Antibody variants against the C-terminal surface of Fis

The surface in question lies toward the C-terminal end of Fis, a DNA-binding protein from Buchnera aphidicola subsp. Schizaphis graminum. It takes in helical segments, the loops between them and the tail of the chain. The binder is an antibody Fv, with residues numbered sequentially along each chain rather than by an antibody scheme. All structures and binding outcomes here are computed predictions, not laboratory measurements.

Target sequence: MSEESMDTGFLVINTKDKQDKTVKKPLRILIKKSLENYFLHLDKSQCVSNLYQLVLSELEQPLLDIIMQHTRGNQTRAASIMGINRSTLRKKLKRYGMN

Starting design: VH: EVQLVESGGGLVQPGGSLRLSCAASGFIFSDGDMNWVRQAPGKGLEWVGEIGSEKLGYTTHYAESVKGRFTISRDDSKNSLYLQMNSLKTEDTAVYYCARLEDYYDSSSGIYYDDDPWGQGTTVTVSS VL: DIVMTQTPLSLSVTPGQPASISCKSSQSLLDNEGDNELNWVLQKPGQSPQRLIYEASNRDSGVPDRFSGSGSGTDFTLKISRVEAEDVGVYYCMQDLDFITFGQGTKLEIK

Computed backbone of the complex, before any changes:
């Protein structure tokens, strides 16, 4: 817990250690561990491609889901909160079947 | 076949009201935004406004020239789009089109475009 | 609002000659993924508008390859390599980066 690099409510997640004790870890550390585990279980014969998009889709979907709930479907406000163009938001929503 | 058919146009005096309808067929109406676009006689195209899908809360947005006077609604169970026009002005005289303004998606063949994403228009004349 | 400015507003072309239409936007139309949200729409006489080009350079299905779009950011061009009689009508550029705005239109005529 003391090794958190940033203390923001979004970027810090409570987890359990081996003794079932709640600790706080930066989200980026959990993502790194998930990727390490992914490669650890990867068959040597498997060809890894499109990993960038796979990881982005895991982040983008919950982000879009929560932002659209928060704004009650207001695309202009959602795009503003995300810091992207309204057209980009609409493309992402269509990509994930949220339109 | 994709089809959008507008109705409800006519002659109305300034300050009056009129309600336009648009019947949709041949595509999944409920999956996306719908738009109204108008064209004054001898003039170019002007976007009037949009309404989002149910998933997006049916949110609406309007061009500044009509904000507060026009209301867009939809009824997905009837595949219908509506434009309620109040406090009409002579500058609202135009042909009114309903339009999807985005790609028609066919999951069996991928993304493709249909030549009829626009209706044929209904004429509104505001004149004393 | 994003203002779209077309030049020329009228164009008279002998069949078989090329035609070129310019469209400028008041701000960049590049989205966060590097796509230009600029469309070209044709309204033939007595008909409803139809899209020809999306994302600046991609032809819609069924659009002849004599039509081509180019440009990025704020400056865009529609070219017709050899104008045919069926190409008459009014051409609009349309942005859909932030809501929707049309250019004034360019009327193409055969002389």
């Amino acid at each position: 817990m003391s090794e958190e690099s940033m203390d923001t409510g979004f970027l810090v997640i409570n987890t359990k250690d081996k003794q079932d004790k709640t600790v706080k870890k930066p989200l980026r550390i959990l993502i790194k561990k998930s990727l390490e585990n992914y490669f650890l279980h990867l068959d040597k014969s498997q060809c890894v491609s499109n990993l960038y998009q796979l990881v982005l889709s895991e982040l983008e979907q919950p982000l879009l889901d929560i932002i659209m709930q928060h704004t009650r479907g207001n695309q202009t406000r959602a795009a503003s909160i995300m810091g992207i163009n309204r057209s980009t938001l609409r493309k992402k929503l269509k990509r994930y079947g949220m339109n | 076949e994709v089809q959008l058919v507008e109705s409800g146009g006519g002659l109305v005096q300034p300050g009056g009201s009129l309600r336009l309808s648009c019947a949709a067929s041949g595509f999944i109406f409920s999956d996306g935004d719908m738009n109204w676009v108008r064209q004054a006689p001898g003039k170019g195209l002007e976007w009037v406004g949009e309404i989002g899908s149910e998933k997006l809360g049916y949110t609406t947005h309007y061009a500044e020239s009509v904000k507060g006077r026009f209301t867009i609604s939809r009824d997905d169970s009837k595949n219908s789009l509506y434009l309620q026009m109040n406090s009409l002005k002579t500058e609202d005289t135009a042909v009114y089109y309903c339009a999807r303004l985005e790609d028609y998606y066919d999951s069996s063949s991928g993304i493709y475009y249909d030549d009829d994403p626009w209706g044929q228009g209904t004429t509104v004349t505001v004149s004393s | 609002d994003i203002v779209m400015t077309q030049t020329p507003l009228s164009l008279s072309v002998t069949p078989g000659q090329p035609a070129s239409i310019s469209c400028k936007s008041s701000q960049s139309l590049l989205d966060n993924e590097g796509d230009n949200e600029l469309n070209w729409v044709l309204q033939k006489p007595g008909q409803s508008p139809q899209r020809l080009i999306y994302e600046a350079s991609n032809r819609d299905s069924g659009v002849p390859d004599r039509f081509s779009g180019s440009g990025s950011g704020t400056d865009f061009t529609l070219k017709i390599s050899r104008v045919e009689a069926e190409d008459v009508g009014v051409y609009y550029c349309m942005q859909d980066l932030d809501f929707i705005t049309f250019g004034q239109g360019t009327k193409l005529e055969i002389k």

On the target, the helices contribute Met68, Gln69, Gln75, Thr76, Arg86 to Thr88 and Arg90 to Arg95. The loops and tail add Arg72, Gly73, Ile84, Asn85 and Gly97 to Asn99. The starting design cannot be placed on Fis with any confidence.

Step 1 is light Leu97→Tyr, in CDR-L3, and its predicted effect is unfavorable for binding. Neither version has a reliable pose, so there are no contacts to explain the difference. The starting design remains the best design so far.

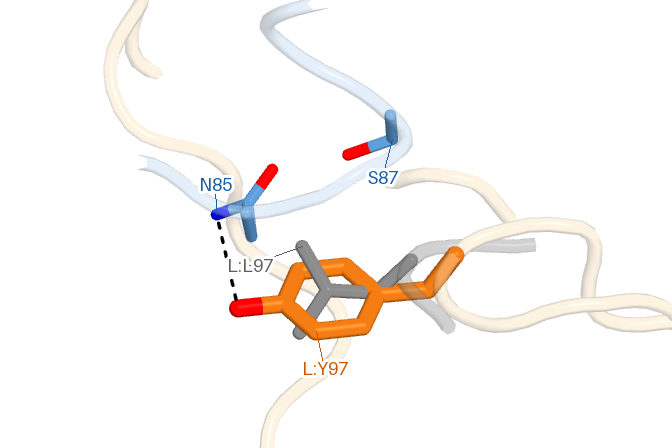
Light Leu97→Tyr is shown with target Asn85 and Ser87, with the old side chain gray, the new one orange and the target's residues blue. Here and below, any dashes link polar atoms that lie close in one sampled model; the text follows the consensus of the predictions, so the two can differ.

In step 2, if you make heavy Asp33→Tyr in CDR-H1 and heavy Gly57→Tyr in CDR-H2, predicted binding goes up. The antibody now takes a defined position. Heavy Tyr33 hydrogen-bonds to target Gln75 and rests against target Arg90, while heavy Tyr57 lies over target Met68, Arg72 and Gly73. Tyrosine offers a broad ring and a polar tip, which plausibly suit this mix of long side chains and exposed backbone, though neither change is tested alone. Both are carried forward.

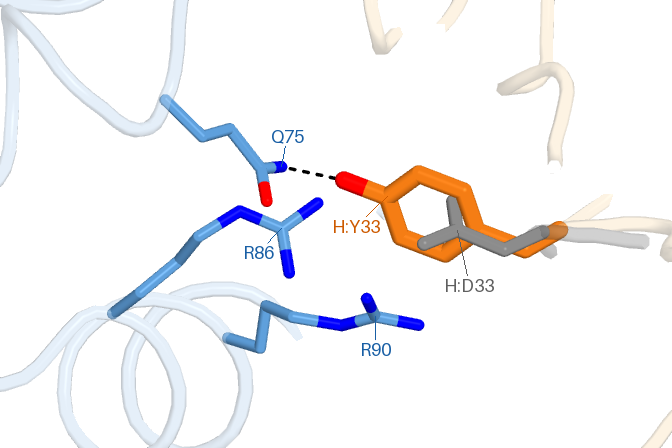
Heavy Asp33→Tyr is shown with target Gln75, Arg86 and Arg90.

In step 3, the computed effect of heavy Gly32→His, in CDR-H1, is detrimental to binding. The glycine only grazes target Asn99, and the histidine finds no lasting partner. Heavy Asp31 and Ser53 gain hydrogen bonds to target Asn99, but heavy Lys55, Tyr57 and Glu102 lose their packing against target Asn99, Met68 and Lys94, respectively. The added bulk may shift the neighboring loops. Glycine stays.

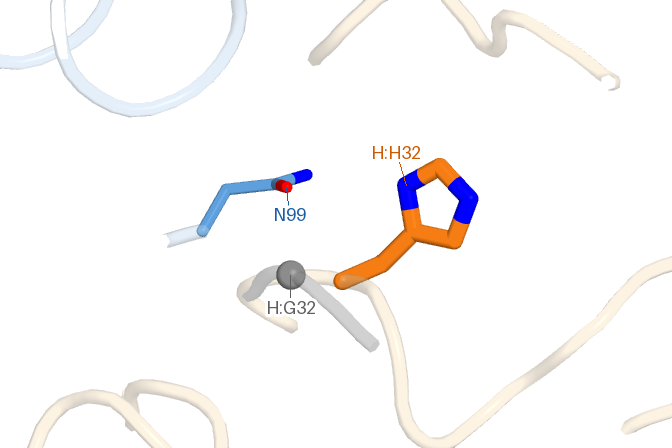
Heavy Gly32→His is shown with target Asn99.

In step 4, the binder with heavy Glu50→Trp, heavy Lys55→Leu and light Glu33→Gln is predicted to fall far short of the best design so far. Beforehand, heavy Glu50 in CDR-H2 forms salt bridges with target Arg86 and Arg90, and heavy Lys55 hydrogen-bonds to the backbone of target Gly97 while touching Met98 and Asn99. Light Glu33 in CDR-L1 pairs with target Lys92 and Arg95. Afterward, no dependable pose remains. Removing acids that face a basic helix is a likely cause, but the changes cannot be separated, and none is kept.

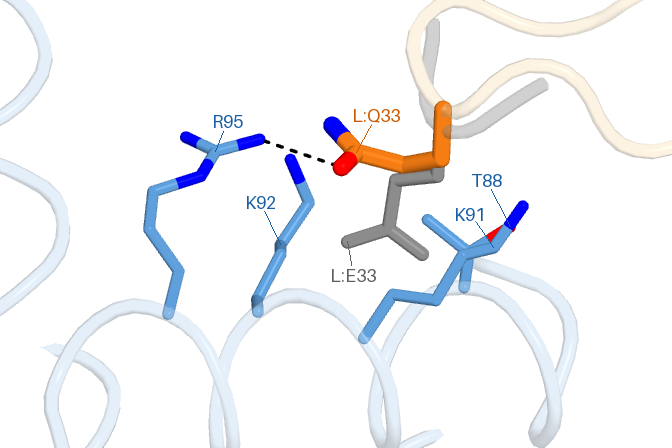
Light Glu33→Gln is shown with target Thr88, Lys91, Lys92 and Arg95, with the old binder laid onto the new pose.

In step 5, the expected effect of heavy Leu56→Asn, light Leu97→Ser and light Phe99→Gln is that binding gets much weaker. The original side chains sit against target Asn99, Asn85 and Arg86, respectively, and with polar replacements the antibody's placement becomes uncertain. This suggests that even a charged site needs some nonpolar surface opposite it, without showing which position matters most. The changes are dropped.

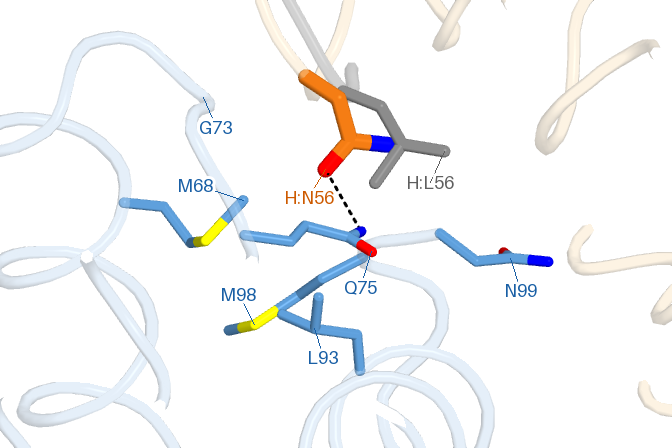
Heavy Leu56→Asn is shown with target Met68, Gly73, Gln75, Leu93, Met98 and Asn99.

Step 6 is heavy Asp31→Leu, in CDR-H1, and its predicted effect is favorable for binding. Either residue only brushes target Asn99, so the benefit seems indirect. Heavy Gly32 gains a backbone-to-backbone hydrogen bond with that residue, heavy Ser53 also bonds to its backbone, and heavy Tyr105 settles against target Lys94. Meanwhile heavy Glu102 lets go of target Lys94, and heavy Lys55 of target Met98. Since Asn99 ends the target chain, removing a nearby negative charge may ease the approach to its terminal carboxylate. Leucine is carried forward.

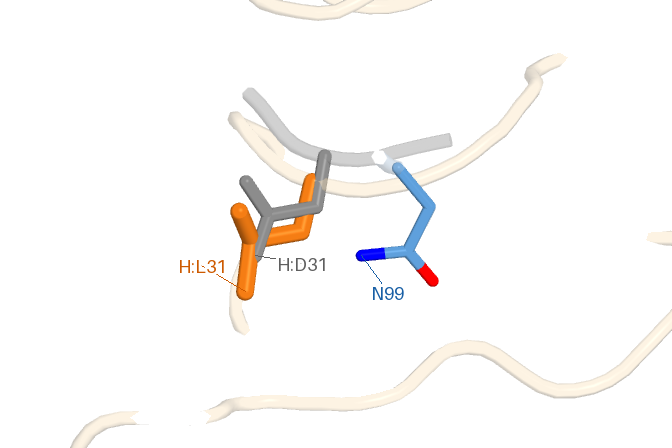
Heavy Asp31→Leu is shown with target Asn99.

In step 7, if you make light Asp35→Trp in CDR-L1 and light Glu55→Met in CDR-L2, computed binding goes down sharply. Both acids form salt bridges with target Lys91, which their replacements hardly reach. Heavy Tyr104 moves against that lysine, but the hydrogen bonds from heavy Gly32 and Ser53 to target Asn99 disappear. The likely reading is that nonpolar bulk cannot replace charge pairing around target Lys91. Both acids stay.

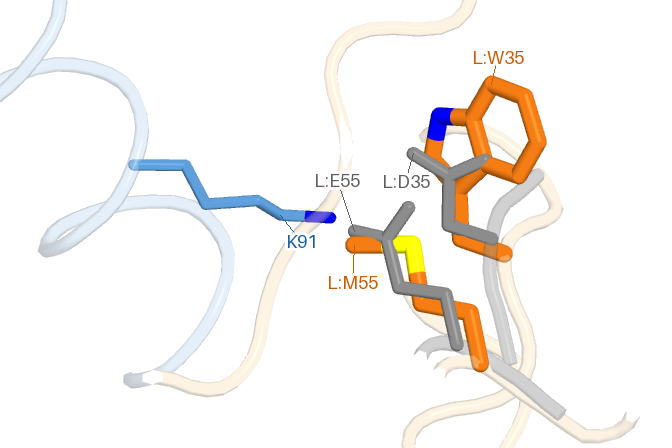
Light Asp35→Trp and light Glu55→Met are shown with target Lys91.

In step 8, the modelled effect of heavy Gly52→Ala, heavy Asp116→Asn and light Leu97→Tyr on binding is favorable. Neither heavy position, in CDR-H2 and CDR-H3 respectively, keeps contact with Fis before or after. Light Tyr97 retains the leucine's packing against target Asn85 and adds a hydrogen bond to it. Heavy Leu56 moves from target Asn99 to the more hydrophobic Leu93 and Met98, while heavy Tyr33 loses packing against target Gln75. The same light tyrosine is unfavorable in step 1, so it may help only once a pose is established, or the heavy changes may supply the gain. All three are carried forward.

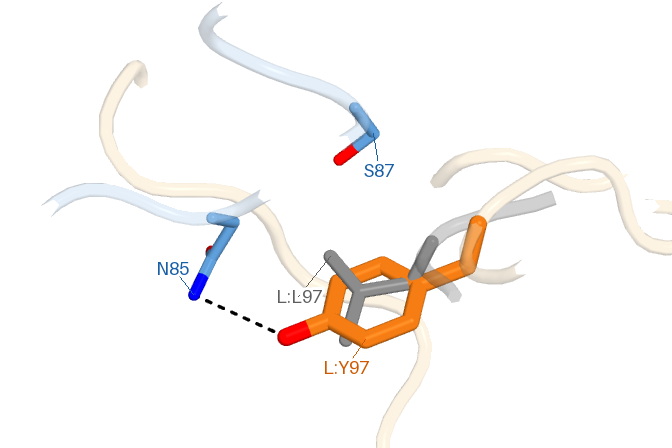
Light Leu97→Tyr is shown with target Asn85 and Ser87.

In step 9, the binder with light Glu33→Trp is predicted to underperform the best design so far. The glutamate touches target Thr88 and forms salt bridges with target Lys91, Lys92 and Arg95. Tryptophan lies against the same basic side chains but cannot offset their charge, which probably explains the loss. New contacts from heavy Thr59 to the backbone of target Arg72 and from heavy Tyr105 to target Arg95 do not make up for it. Glutamate stays.

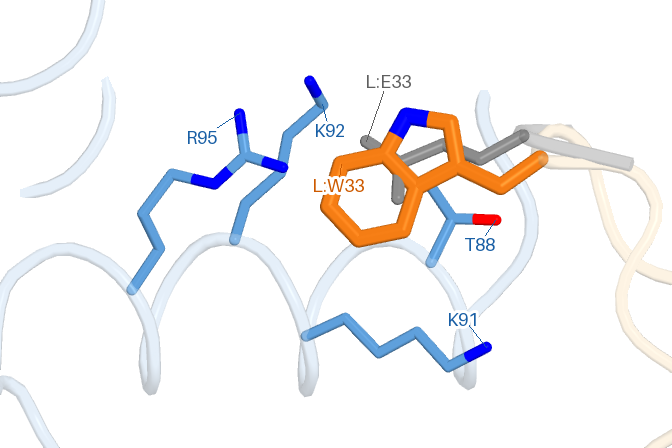
Light Glu33→Trp is shown with target Thr88, Lys91, Lys92 and Arg95.

In step 10, the expected effect of light Phe99→Tyr, in CDR-L3, is that binding gets neither clearly stronger nor weaker. The ring still rests on target Arg86, and the new hydroxyl hydrogen-bonds to target Thr76. That arginine also swaps its salt bridge from heavy Glu50 to light Asp98, so gains and losses may cancel. Phenylalanine is retained.

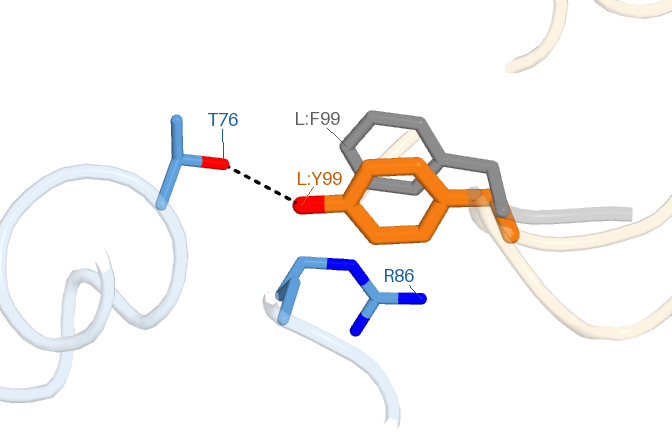
Light Phe99→Tyr is shown with target Thr76 and Arg86.

Step 11 is heavy Glu102→Asp, in CDR-H3, and its predicted effect is roughly neutral for binding. The shorter acid pairs with target Lys94 in place of Arg90, and the backbone of heavy Asp103 loses its hydrogen bond to that lysine. Either basic partner seems to serve an acid here. Glutamate is retained.

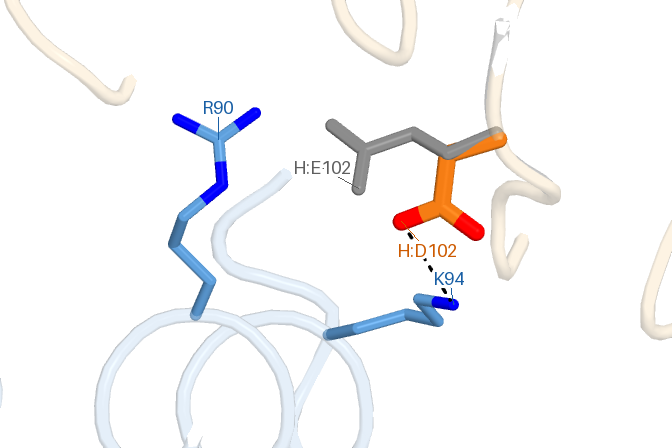
Heavy Glu102→Asp is shown with target Arg90 and Lys94.

In step 12, if you make heavy Leu31→Thr and heavy Glu102→Tyr, predicted binding goes down. The threonine sits more firmly against target Asn99 than the leucine does, while the tyrosine merely leans on target Arg90 where the glutamate forms a salt bridge. Heavy Glu50 also loses its salt bridges to target Arg86 and Arg90. The lost charge pairing plausibly outweighs new contacts at target Gln75, though the threonine may share the blame. Neither change is kept.

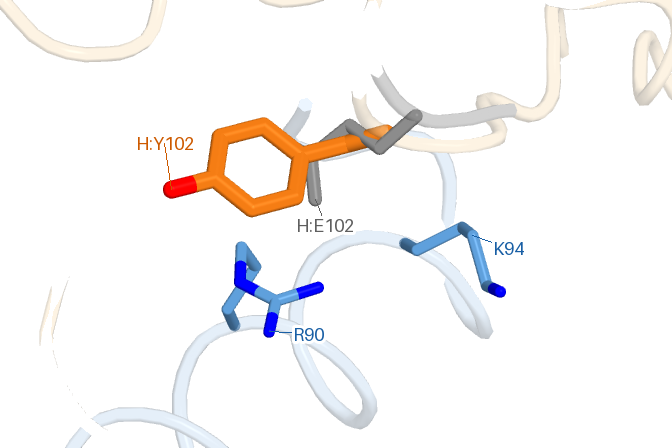
Heavy Glu102→Tyr is shown with target Arg90 and Lys94.

In step 13, the computed effect of heavy Tyr57→Gln, light Asn32→Asp and light Glu37→Gln is strongly detrimental to binding. Heavy Gln57 still reaches target Arg72 but leaves Met68 and Gly73. In CDR-L1, light Asp32 preserves much of the asparagine's network with target Ile84, Asn85 and Thr88, whereas light Gln37 gives up a salt bridge with target Lys91 and touches Ser87 instead. Heavy Leu56 also slips off target Leu93 and Met98. The missing ring and salt bridge are the likeliest causes, but neither is isolated. The changes are dropped.

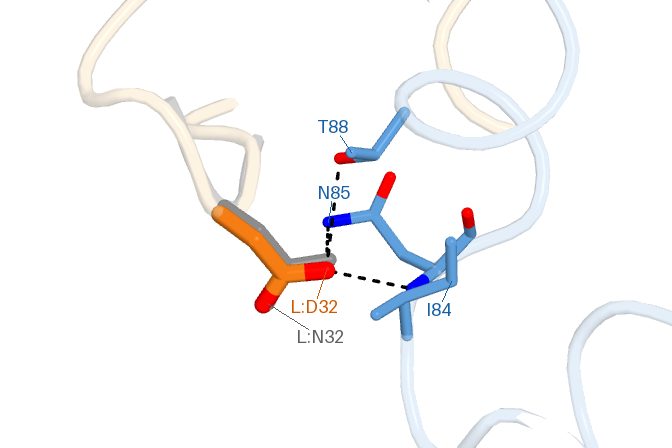
Light Asn32→Asp is shown with target Ile84, Asn85 and Thr88.

In step 14, the binder with heavy Leu31→Thr, heavy Glu102→Tyr and heavy Asp115→Phe is predicted to bind less well than the best design so far. As in step 12, the threonine meets target Asn99, and target Arg90 loses its salt bridges to heavy positions 50 and 102. Heavy position 115, in CDR-H3, holds no consistent contact with either side chain, and the phenylalanine does not rescue the other changes. None is kept.

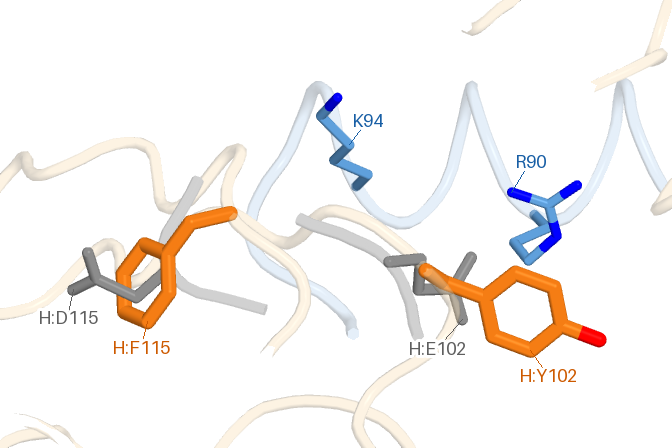
Heavy Glu102→Tyr and heavy Asp115→Phe are shown with target Arg90 and Lys94.

In step 15, the expected effect of heavy Lys55→Met is that binding stays about the same. A hydrogen bond to the backbone of target Gly97 gives way to packing against target Met98. Elsewhere, heavy Leu56 trades target Leu93 for Asn99, and heavy Glu102 gains a salt bridge with target Lys94. The tail appears to accept either a polar or a nonpolar contact here. Lysine is retained.

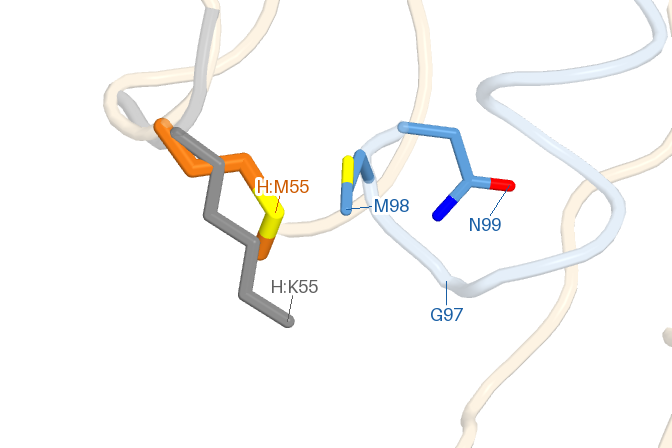
Heavy Lys55→Met is shown with target Gly97, Met98 and Asn99.

The best design overall is the one from step 8, carrying heavy Asp31→Leu, Asp33→Tyr, Gly52→Ala, Gly57→Tyr and Asp116→Asn, with light Leu97→Tyr. Its predicted binding is far better than that of the start, and its modelled interface is moderately confident.

Final design: VH: EVQLVESGGGLVQPGGSLRLSCAASGFIFSLGYMNWVRQAPGKGLEWVGEIASEKLYYTTHYAESVKGRFTISRDDSKNSLYLQMNSLKTEDTAVYYCARLEDYYDSSSGIYYDDNPWGQGTTVTVSS VL: DIVMTQTPLSLSVTPGQPASISCKSSQSLLDNEGDNELNWVLQKPGQSPQRLIYEASNRDSGVPDRFSGSGSGTDFTLKISRVEAEDVGVYYCMQDYDFITFGQGTKLEIK

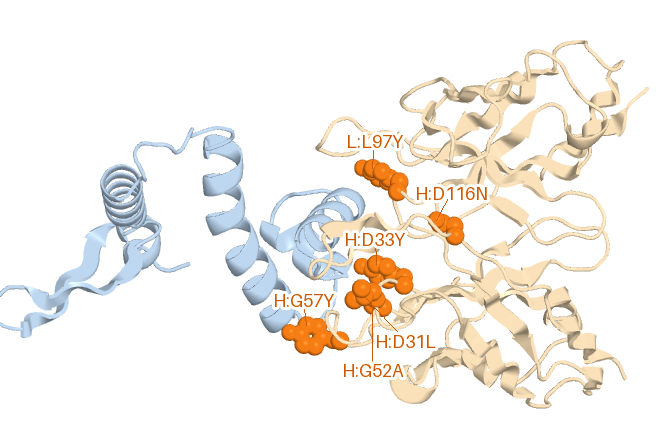
The whole final complex is shown with the target pale blue, the binder pale orange and the side chains that differ from the start as orange spheres.

Against this target, the predictions chiefly favor acids facing the basic helix. Light Asp31, Glu33, Asp35, Glu37 and Glu55 surround target Lys91, with light Glu33 also reaching target Lys92 and Arg95. Heavy Glu50 pairs with target Arg86 and Arg90, and heavy position 102 accepts either glutamate or aspartate.

Around those charges, the predictions favor tyrosines at heavy 33 and 57, facing target Gln75 and the Met68, Arg72 and Gly73 patch, and an aromatic ring at light 99 against target Arg86. Light Asn32 and Tyr97 supply hydrogen bonds around target Asn85. Near the tail, the favored arrangement has heavy Leu56 against target Leu93 and Met98, leucine rather than aspartate at heavy 31, and heavy Gly32 and Ser53 bonding to the backbone of target Asn99, while heavy 55 tolerates lysine or methionine.

The predictions argue against histidine's bulk at heavy 32, against making the nonpolar contacts polar together, and above all against replacing the salt-bridging acids with neutral side chains. Much of that evidence comes from grouped changes, but every variant that neutralizes one of those acids is predicted to bind more weakly.